A leucine exposed on one helix of the target lies at the centre of this site, with acidic residues beside it and a proline-containing stretch nearby. The target is a response regulator from a candidate division NC10 bacterium.

Target sequence: MDARLILVVDRDIAVRQSLIDLLSLEGHEVDGAEDAEAALLLLEQRRYELVIADVRMAGLDGPGLVAALHERFADSPPRVVFLTGQTFDPQYGGFLADLRAPMLMKPLRPGPALELITRVLAE

Starting minibinder, 64 residues: MSRKEIARIKLEERKRRVEKALARAKRELEETGSPKDIKYLERLIEDLEADINFIDFLLDRLDR

This is the structural model for those sequences.
């Protein structure tokens, strides 16, 4: 298993810490960002292979994040996994379906989360 | 102290904090009659129980 560089973006410190702990135990290097501004700064400094991000972020939502990644890394953009809460937000339904991005539902279950993330990294 | 030992200590401390919050939320749920409080507390309890489950998974995996 090859170590990967992963960015986790979520305002909830518990979500960030859980994913950081989970993926670090798997041997990956994981950075956390609490909002889109911090995430974009990290993205300018390091080349991530995967971004795991809350579909709703202050200052830049999921569609905005995808556009920013495409603009900056068109040749080799990071893969994206979205985190979504229990409350459905129809504003993002069409975007997520069209993008076909993998999603994880909160509250996170560690086994399914690890399985999905490992599969995404293997592709 | 090793990285595994440090990680275990941090996870166990986090688990204790979550367990204390869970016990408090359960106590509050028993004491309230407000429908809004009941809905809020039930969701909070579900989230806290999920946190404990996640931490236990990490502790188990740390030992492997």
């Amino acid at each position: 298993m090859d170590a990967r560089l992963i960015l986790v973006v979520d305002r909830d410190i518990a979500v960030r810490q859980s994913l950081i702990d989970l993926l670090s135990l798997e041997g990956h290097e994981v950075d956390g960002a609490e909002d889109a501004e911090a995430a974009l700064l990290l993205l300018e400094q390091r080349r991530y292979e995967l971004v795991i991000a809350d579909v709703r972020m202050a200052g830049l939502d999921g569609p905005g994040l995808v556009a920013a990644l495409h603009e900056r890394f068109a040749d080799s953009p990071p893969r994206v996994v979205f985190l979504t809460g229990q409350t459905f937000d129809p504003q993002y339904g069409g975007f997520l379906a069209d993008l076909r991005a993998p999603m994880l539902m909160k509250p996170l279950r560690p086994g399914p989360a690890l399985e999905l993330i490992t599969r995404v990294l293997a592709e | 102290m090793s990285r595994k030992e440090i990680a275990r200590i941090k996870l166990e401390e986090r688990k204790r904090r979550v367990e204390k919050a869970l016990a408090r939320a359960k106590r509050e749920l028993e004491e309230t009659g407000s429908p809004k409080d009941i809905k809020y507390l039930e969701r909070l309890i579900e989230d806290l129980e999920a946190d404990i489950n996640f931490i236990d998974f990490l502790l188990d995996r740390l030992d492997r």

All structures are computed, and the effect of each mutation is inferred from a predicted interface rather than measured.

The binder's second helix lays Phe54, Phe57 and Leu58 around that leucine, target Leu22, and sets Ala50 against target Pro107. Binder Arg61 forms a salt bridge with target Glu26. From the first helix, binder Arg14 pairs with target Asp21 and hydrogen-bonds to target Ser18.

## Mutant 1: positions 50 and 54

The binder is modified through p.Ala50Gly/p.Phe54Ala, and its predicted affinity falls sharply. Beforehand, Ala50 touches target Pro107 and Phe54 nestles among target Ser18, Leu22, Leu108 and Pro110; afterwards, the binder cannot be placed reliably. Losing the ring probably empties the middle of the interface, and glycine may loosen the helix, but the two effects cannot be separated.

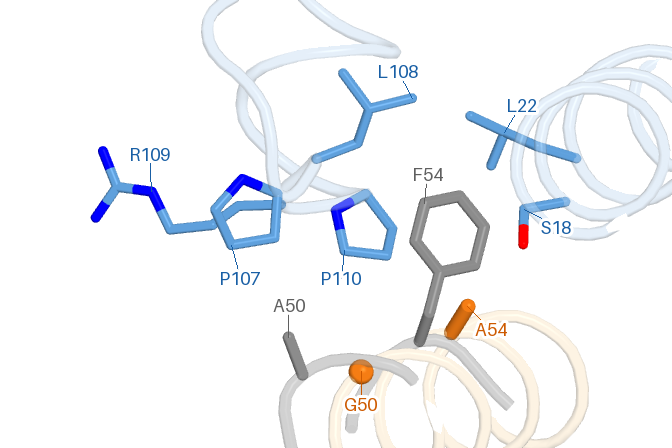
Binder p.Ala50Gly/p.Phe54Ala, with old side chains in gray, new ones in orange, and target residues including Leu22, Pro107 and Pro110 in blue. Here and below, any dashes link polar atoms that lie close in one sampled model; the discussion ignores those that don't recur across predictions.

## Mutant 2: position 57

The binder with p.Phe57Val is expected to bind less avidly than the running best, still the starting design. Phe57 covers target Leu22, Pro110 and Gly111, whereas valine reaches only Pro110. Binder Leu11 and Arg14 pick up contacts with target Asp21 and Gln17, respectively, which apparently do not make up for the missing ring.

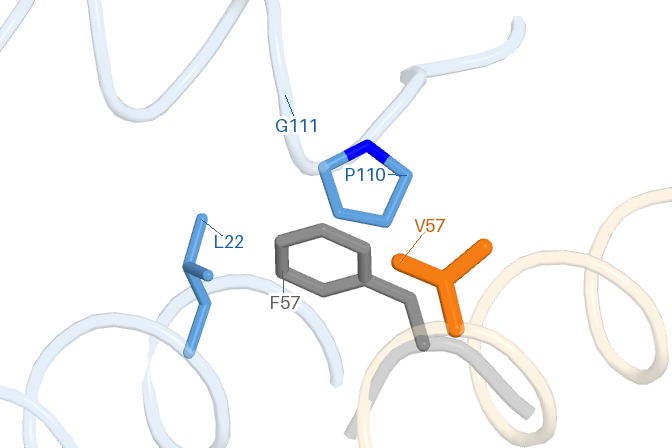
Binder p.Phe57Val beside target Leu22, Pro110 and Gly111.

## Mutant 3: positions 30, 62 and 64

Incorporating p.Glu30Ala/p.Leu62Asn/p.Arg64Gln is predicted to leave affinity about the same. Binder positions 30 and 64 have no lasting contact with the target before or after. Asn62 rests against target Leu25, which leucine only grazed, but this brings no evident benefit and the set is not kept.

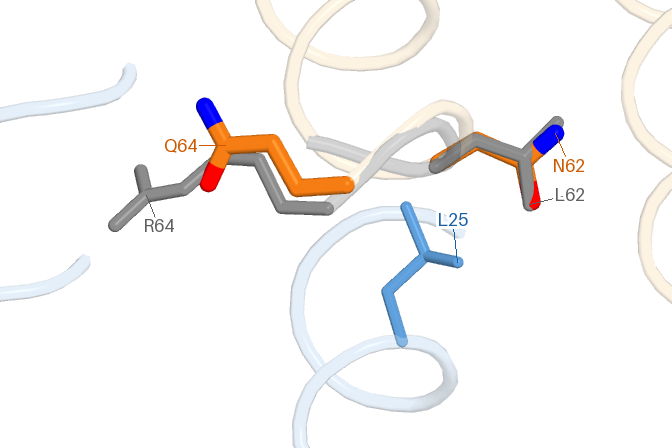
Binder p.Leu62Asn/p.Arg64Gln with target Leu25.

## Mutant 4: position 54

Checked computationally, p.Phe54Val looks like a downgrade in binding. Valine retains target Ser18, Leu22 and Pro110 but loses Leu108. Its neighbours adjust: binder Phe57 trades target Gly111 for Leu114, binder Glu46 meets target Pro107, and binder Arg61 meets target Leu25. A short, branched side chain probably fills this hollow less completely than a ring, and valine is also less suited to a helix.

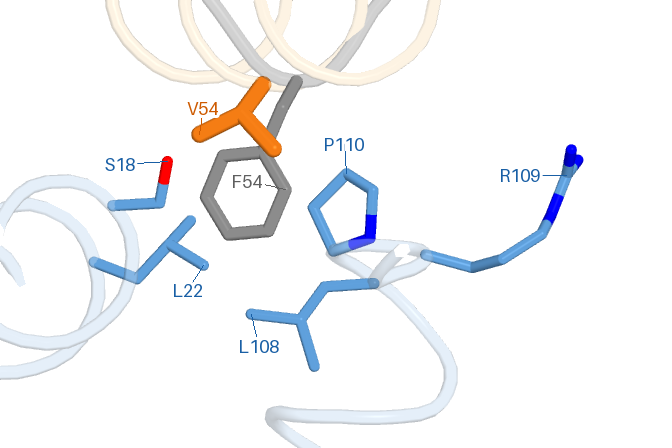
Binder p.Phe54Val among target Ser18, Leu22, Leu108, Arg109 and Pro110.

## Mutant 5: position 34

With p.Ser34Asp as the modification, modelled affinity holds steady. This binder loop position engages the target with neither serine nor aspartate, so the added charge presumably faces solvent. The starting design remains the running best.

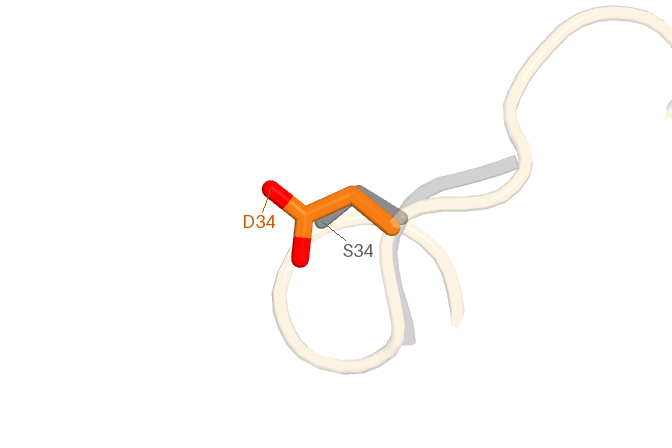
Binder p.Ser34Asp, with no target residue near enough to draw.

## Mutant 6: position 7

The binder carrying p.Ala7Leu is predicted to bind more avidly than the running best. Alanine at this first-helix position makes no persistent contact, while leucine extends to target Leu25. The longer side chain probably shields more of that nonpolar surface from water, widening the hydrophobic interface. This mutant becomes the running best.

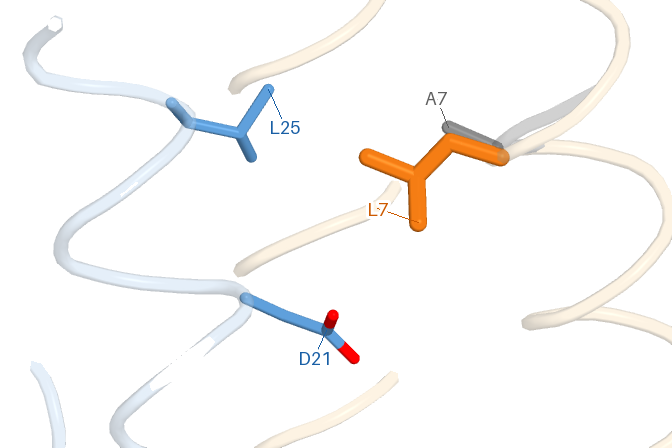
Binder p.Ala7Leu near target Asp21 and Leu25.

## Mutant 7: positions 14 and 61

Introducing p.Arg14Lys/p.Arg61Ile is expected to reduce affinity greatly. The arginines supply salt bridges to target Asp21 and Glu26, plus a hydrogen bond to target Ser18, and without them no dependable binding arrangement emerges. Lysine keeps the charge but has less reach and hydrogen-bonding capacity, while isoleucine cannot pair with an acid. Either mutation, or both, could be responsible.

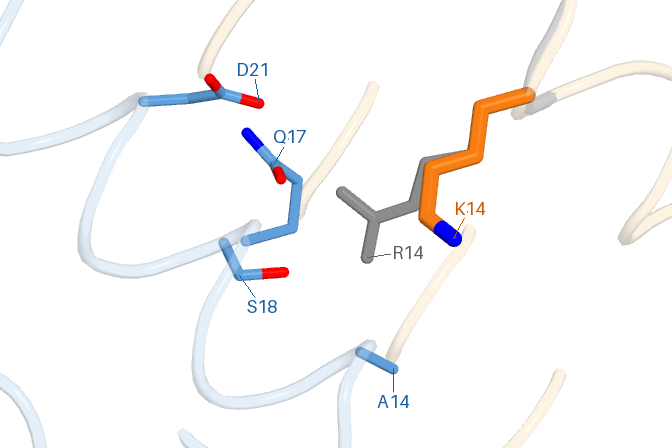
Binder p.Arg14Lys, laid onto the earlier design's pose, with target Ala14, Gln17, Ser18 and Asp21.

## Mutant 8: position 57

In silico, p.Phe57Tyr looks like a wash. Tyrosine covers target Leu22, Pro110 and Gly111 just as phenylalanine does, and it is not adopted here. Taken with the valine result, this suggests that the ring does the useful work and the extra hydroxyl is simply tolerated.

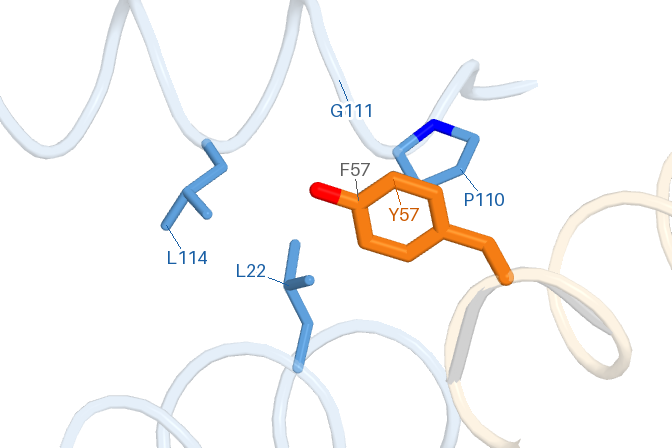
Binder p.Phe57Tyr with target Leu22, Pro110, Gly111 and Leu114.

## Mutant 9: positions 14 and 58

The binder is altered through p.Arg14Ser/p.Leu58Phe, and its computed affinity drops steeply. In the running best, Arg14 engages target Ser18 and Asp21, and Leu58 fits against target Asp21, Leu22 and Leu25. The mutant yields no trustworthy pose. Serine cannot replace the salt bridge and phenylalanine may crowd the leucine's space, but neither explanation is tested alone.

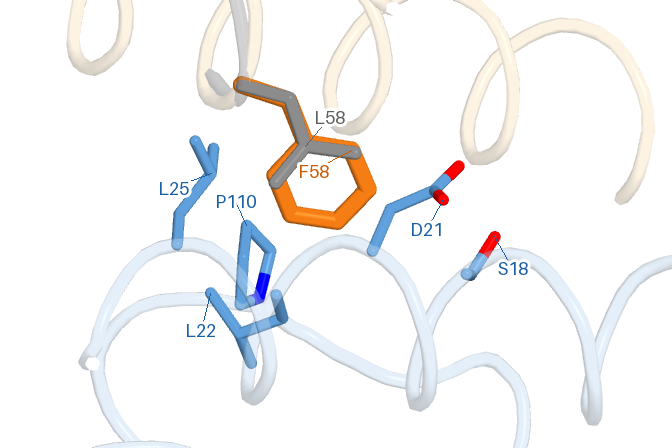
Binder p.Leu58Phe, superimposed on the earlier design's pose, with target residues including Asp21, Leu22 and Leu25.

## Mutant 10: position 50

With p.Ala50Arg, the binder is predicted to bind far less avidly than the running best. Arginine still touches target Pro107, as alanine does, but binder Arg14 loses its hydrogen bond to target Ser18. These small contact changes hardly explain so large a drop. A bulky, charged side chain may fit poorly where the helix approaches the target's loop.

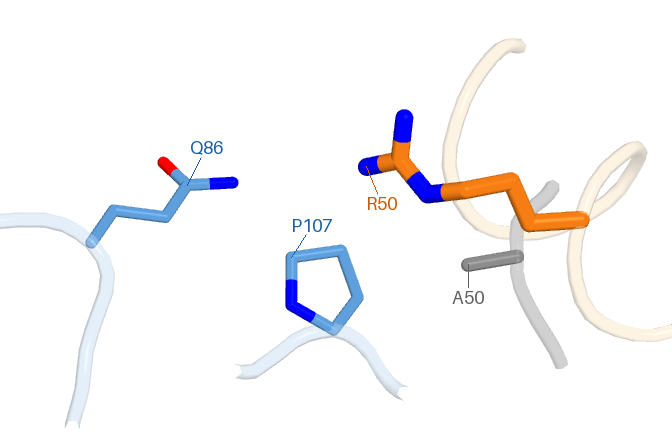
Binder p.Ala50Arg beside target Gln86 and Pro107.

## Mutant 11: positions 10 and 51

Incorporating p.Lys10Asp/p.Asp51Leu is predicted to boost affinity. Binder Asp51 only brushes target Ala14, whereas Leu51 settles against it; position 10 has no stable contact either way. Replacing an acid with a nonpolar group beside alanine is a plausible benefit, though the pair is not separated. The hydrogen bond from binder Arg14 to target Ser18 disappears here too, so it seems dispensable. Both mutations join Leu7 in the running best.

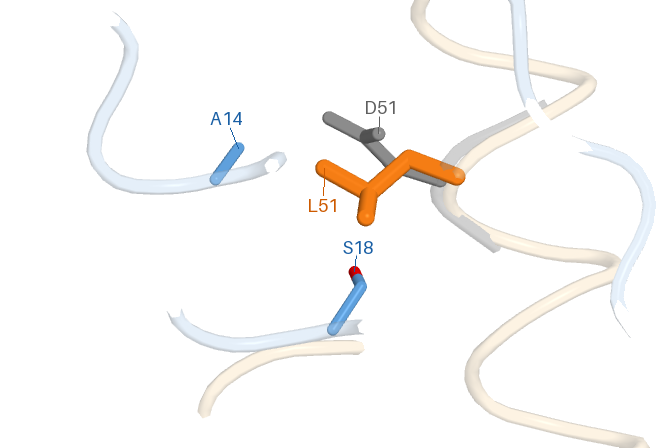
Binder p.Asp51Leu next to target Ala14 and Ser18.

## Mutant 12: positions 7 and 46

On a computational check, p.Leu7Asn/p.Glu46Tyr looks like a step down in binding. Asn7 gives up the contact with target Leu25. Tyr46 leans on target Pro107, which glutamate scarcely reached, and hydrogen-bonds to target Arg109. Binder Arg43 and Phe54 also gain contacts with target Gln86 and Arg109, respectively. Since Leu7 helps on its own, its removal may outweigh these gains, but the tyrosine's own effect is unknown.

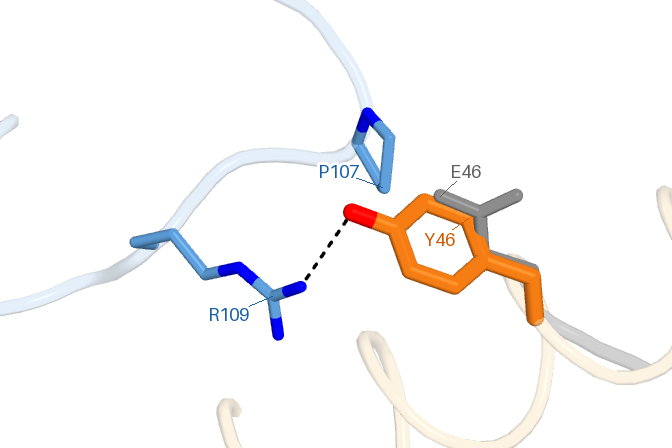
Binder p.Glu46Tyr with target Pro107 and Arg109.

## Mutant 13: positions 53, 57 and 62

The binder is changed through p.Asn53Asp/p.Phe57Tyr/p.Leu62Asn, and its predicted affinity rises. Asn53 merely skims target Pro110, while Asp53 forms a salt bridge with target Arg109. Tyr57 keeps target Leu22 and Pro110 but not Gly111, and Asn62 makes fuller contact with target Leu25. Elsewhere, binder Arg14 meets target Gln17, binder Phe54 meets target Arg109, and binder Arg61 hydrogen-bonds to the backbone of target Leu25.

Tyr57 and Asn62 both appear in earlier neutral mutants, which makes the new charge pair a tempting explanation, but no mutant isolates it. All three mutations are carried forward.

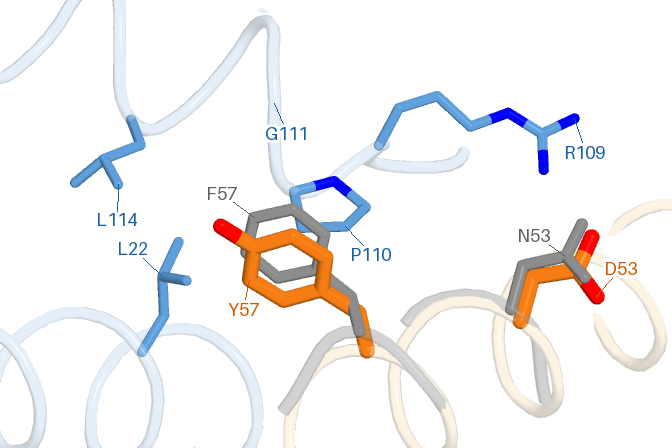
Binder p.Asn53Asp/p.Phe57Tyr with target residues including Leu22, Arg109 and Pro110.

## Mutant 14: positions 14, 50 and 57

The binder with p.Arg14Asn/p.Ala50Glu/p.Tyr57Ile is expected to bind much less avidly than the running best. Its placement becomes too uncertain to read new contacts. The mutations remove the charge that pairs with target Asp21, put an acid where alanine meets target Pro107, and take away the ring over target Leu22 and Pro110. Any of these could contribute.

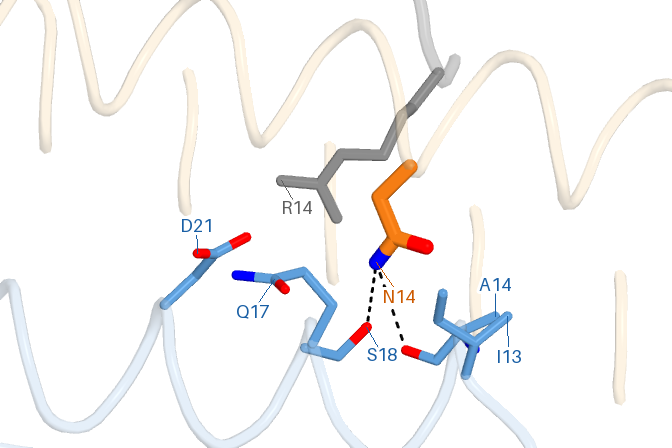
Binder p.Arg14Asn with target Ile13, Ala14, Gln17, Ser18 and Asp21.

## Mutant 15: positions 36 and 61

Adding p.Lys36Val/p.Arg61Lys is not expected to alter affinity appreciably. Binder position 36 stays out of steady contact. Lys61 preserves the salt bridge to target Glu26 and lies against target Leu25 and Glu26, but lacks arginine's hydrogen bond to the Leu25 backbone. Binder Glu46 also loses a hydrogen bond to target Gln86. A long, positive side chain appears sufficient at 61, and the running best is unchanged.

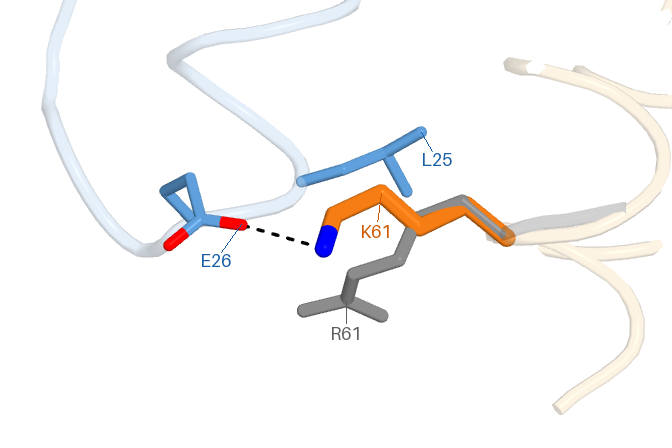
Binder p.Arg61Lys beside target Leu25 and Glu26.

## Mutant 16: position 30

Modelled on its own, p.Glu30Ala looks like an even trade for binding. Neither side chain at this first-helix position holds a contact with the target, consistent with mutant 3. The mutation is not kept.

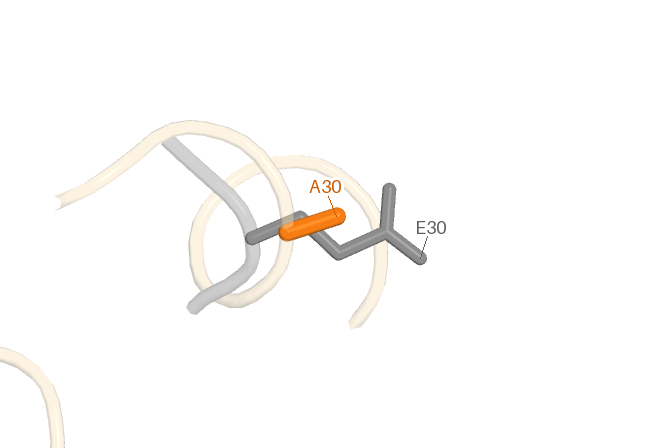
Binder p.Glu30Ala, with no target residue within drawing distance.

## Mutant 17: positions 7, 14 and 57

The binder is modified through p.Leu7Tyr/p.Arg14Asn/p.Tyr57Trp, and its modelled affinity falls a long way. Tyr7 keeps target Leu25 and adds Ser24, while Trp57 keeps target Pro110 but loses Leu22. Asn14 touches target Ala14 and Gln17 and hydrogen-bonds to target Ser18 and the Ala14 backbone, but the salt bridge to Asp21 is gone.

Binder Leu11, Arg17 and Leu51 gain contacts with target Asp21, Ile13 and Val15, respectively, while binder Glu46, Asp53 and Leu58 part from target Gln86, Arg109 and Asp21. The interface seems to shift, with the new contacts failing to repay lost salt bridges and central packing. No single mutation can be blamed.

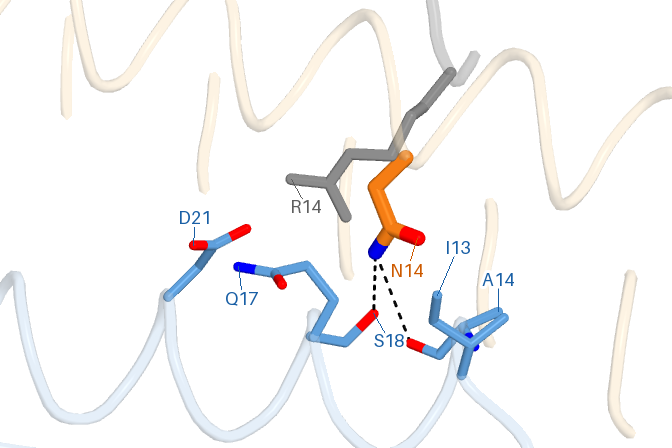
Binder p.Arg14Asn among target Ile13, Ala14, Gln17, Ser18 and Asp21.

## The resulting design and what the target favors

The overall best is mutant 13, which carries p.Ala7Leu/p.Lys10Asp/p.Asp51Leu/p.Asn53Asp/p.Phe57Tyr/p.Leu62Asn. It is predicted to bind far better than the starting design, and its interface is modelled with confidence.

Final sequence: MSRKEILRIDLEERKRRVEKALARAKRELEETGSPKDIKYLERLIEDLEALIDFIDYLLDRNDR

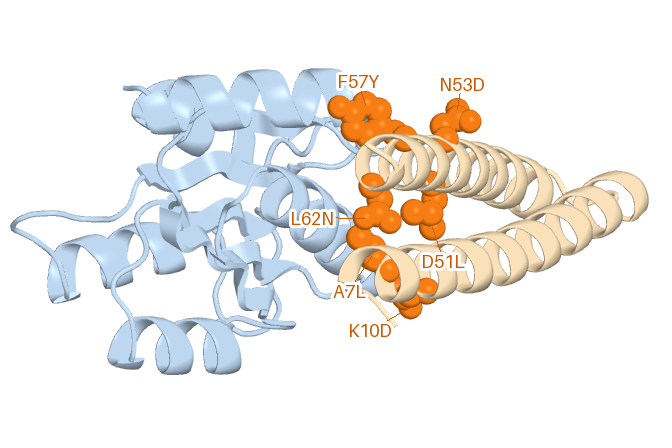
The whole final complex, with the target in pale blue, the binder in pale orange, and side chains that differ from the start as orange spheres.

The predictions favor a hydrophobic centre over target Leu22 and Pro110, built from binder Phe54 and either phenylalanine or tyrosine at 57, with Leu58 alongside. Leucine at binder position 7 extends this surface to target Leu25 and is the only gain shown by a single mutation. Binder Leu51 against target Ala14 may do similar work. Its companion, binder Asp10, ends up near the like charge of target Asp21 and should not be assumed helpful.

Around that centre, the predictions favor complementary charges: binder Arg14 for target Asp21, arginine or lysine at binder 61 for target Glu26, and probably binder Asp53 for target Arg109. Every mutant that replaces Arg14 fares far worse, although each also carries other mutations.

The modelled results argue against shrinking binder 54 or 57 to valine, replacing the small Ala50 with a large charged residue, or giving up salt bridges and leucine contacts for scattered hydrogen bonds. Mutations at binder 30, 34, 36 and 64, which make no lasting contact with the target, show no sign of improving predicted binding.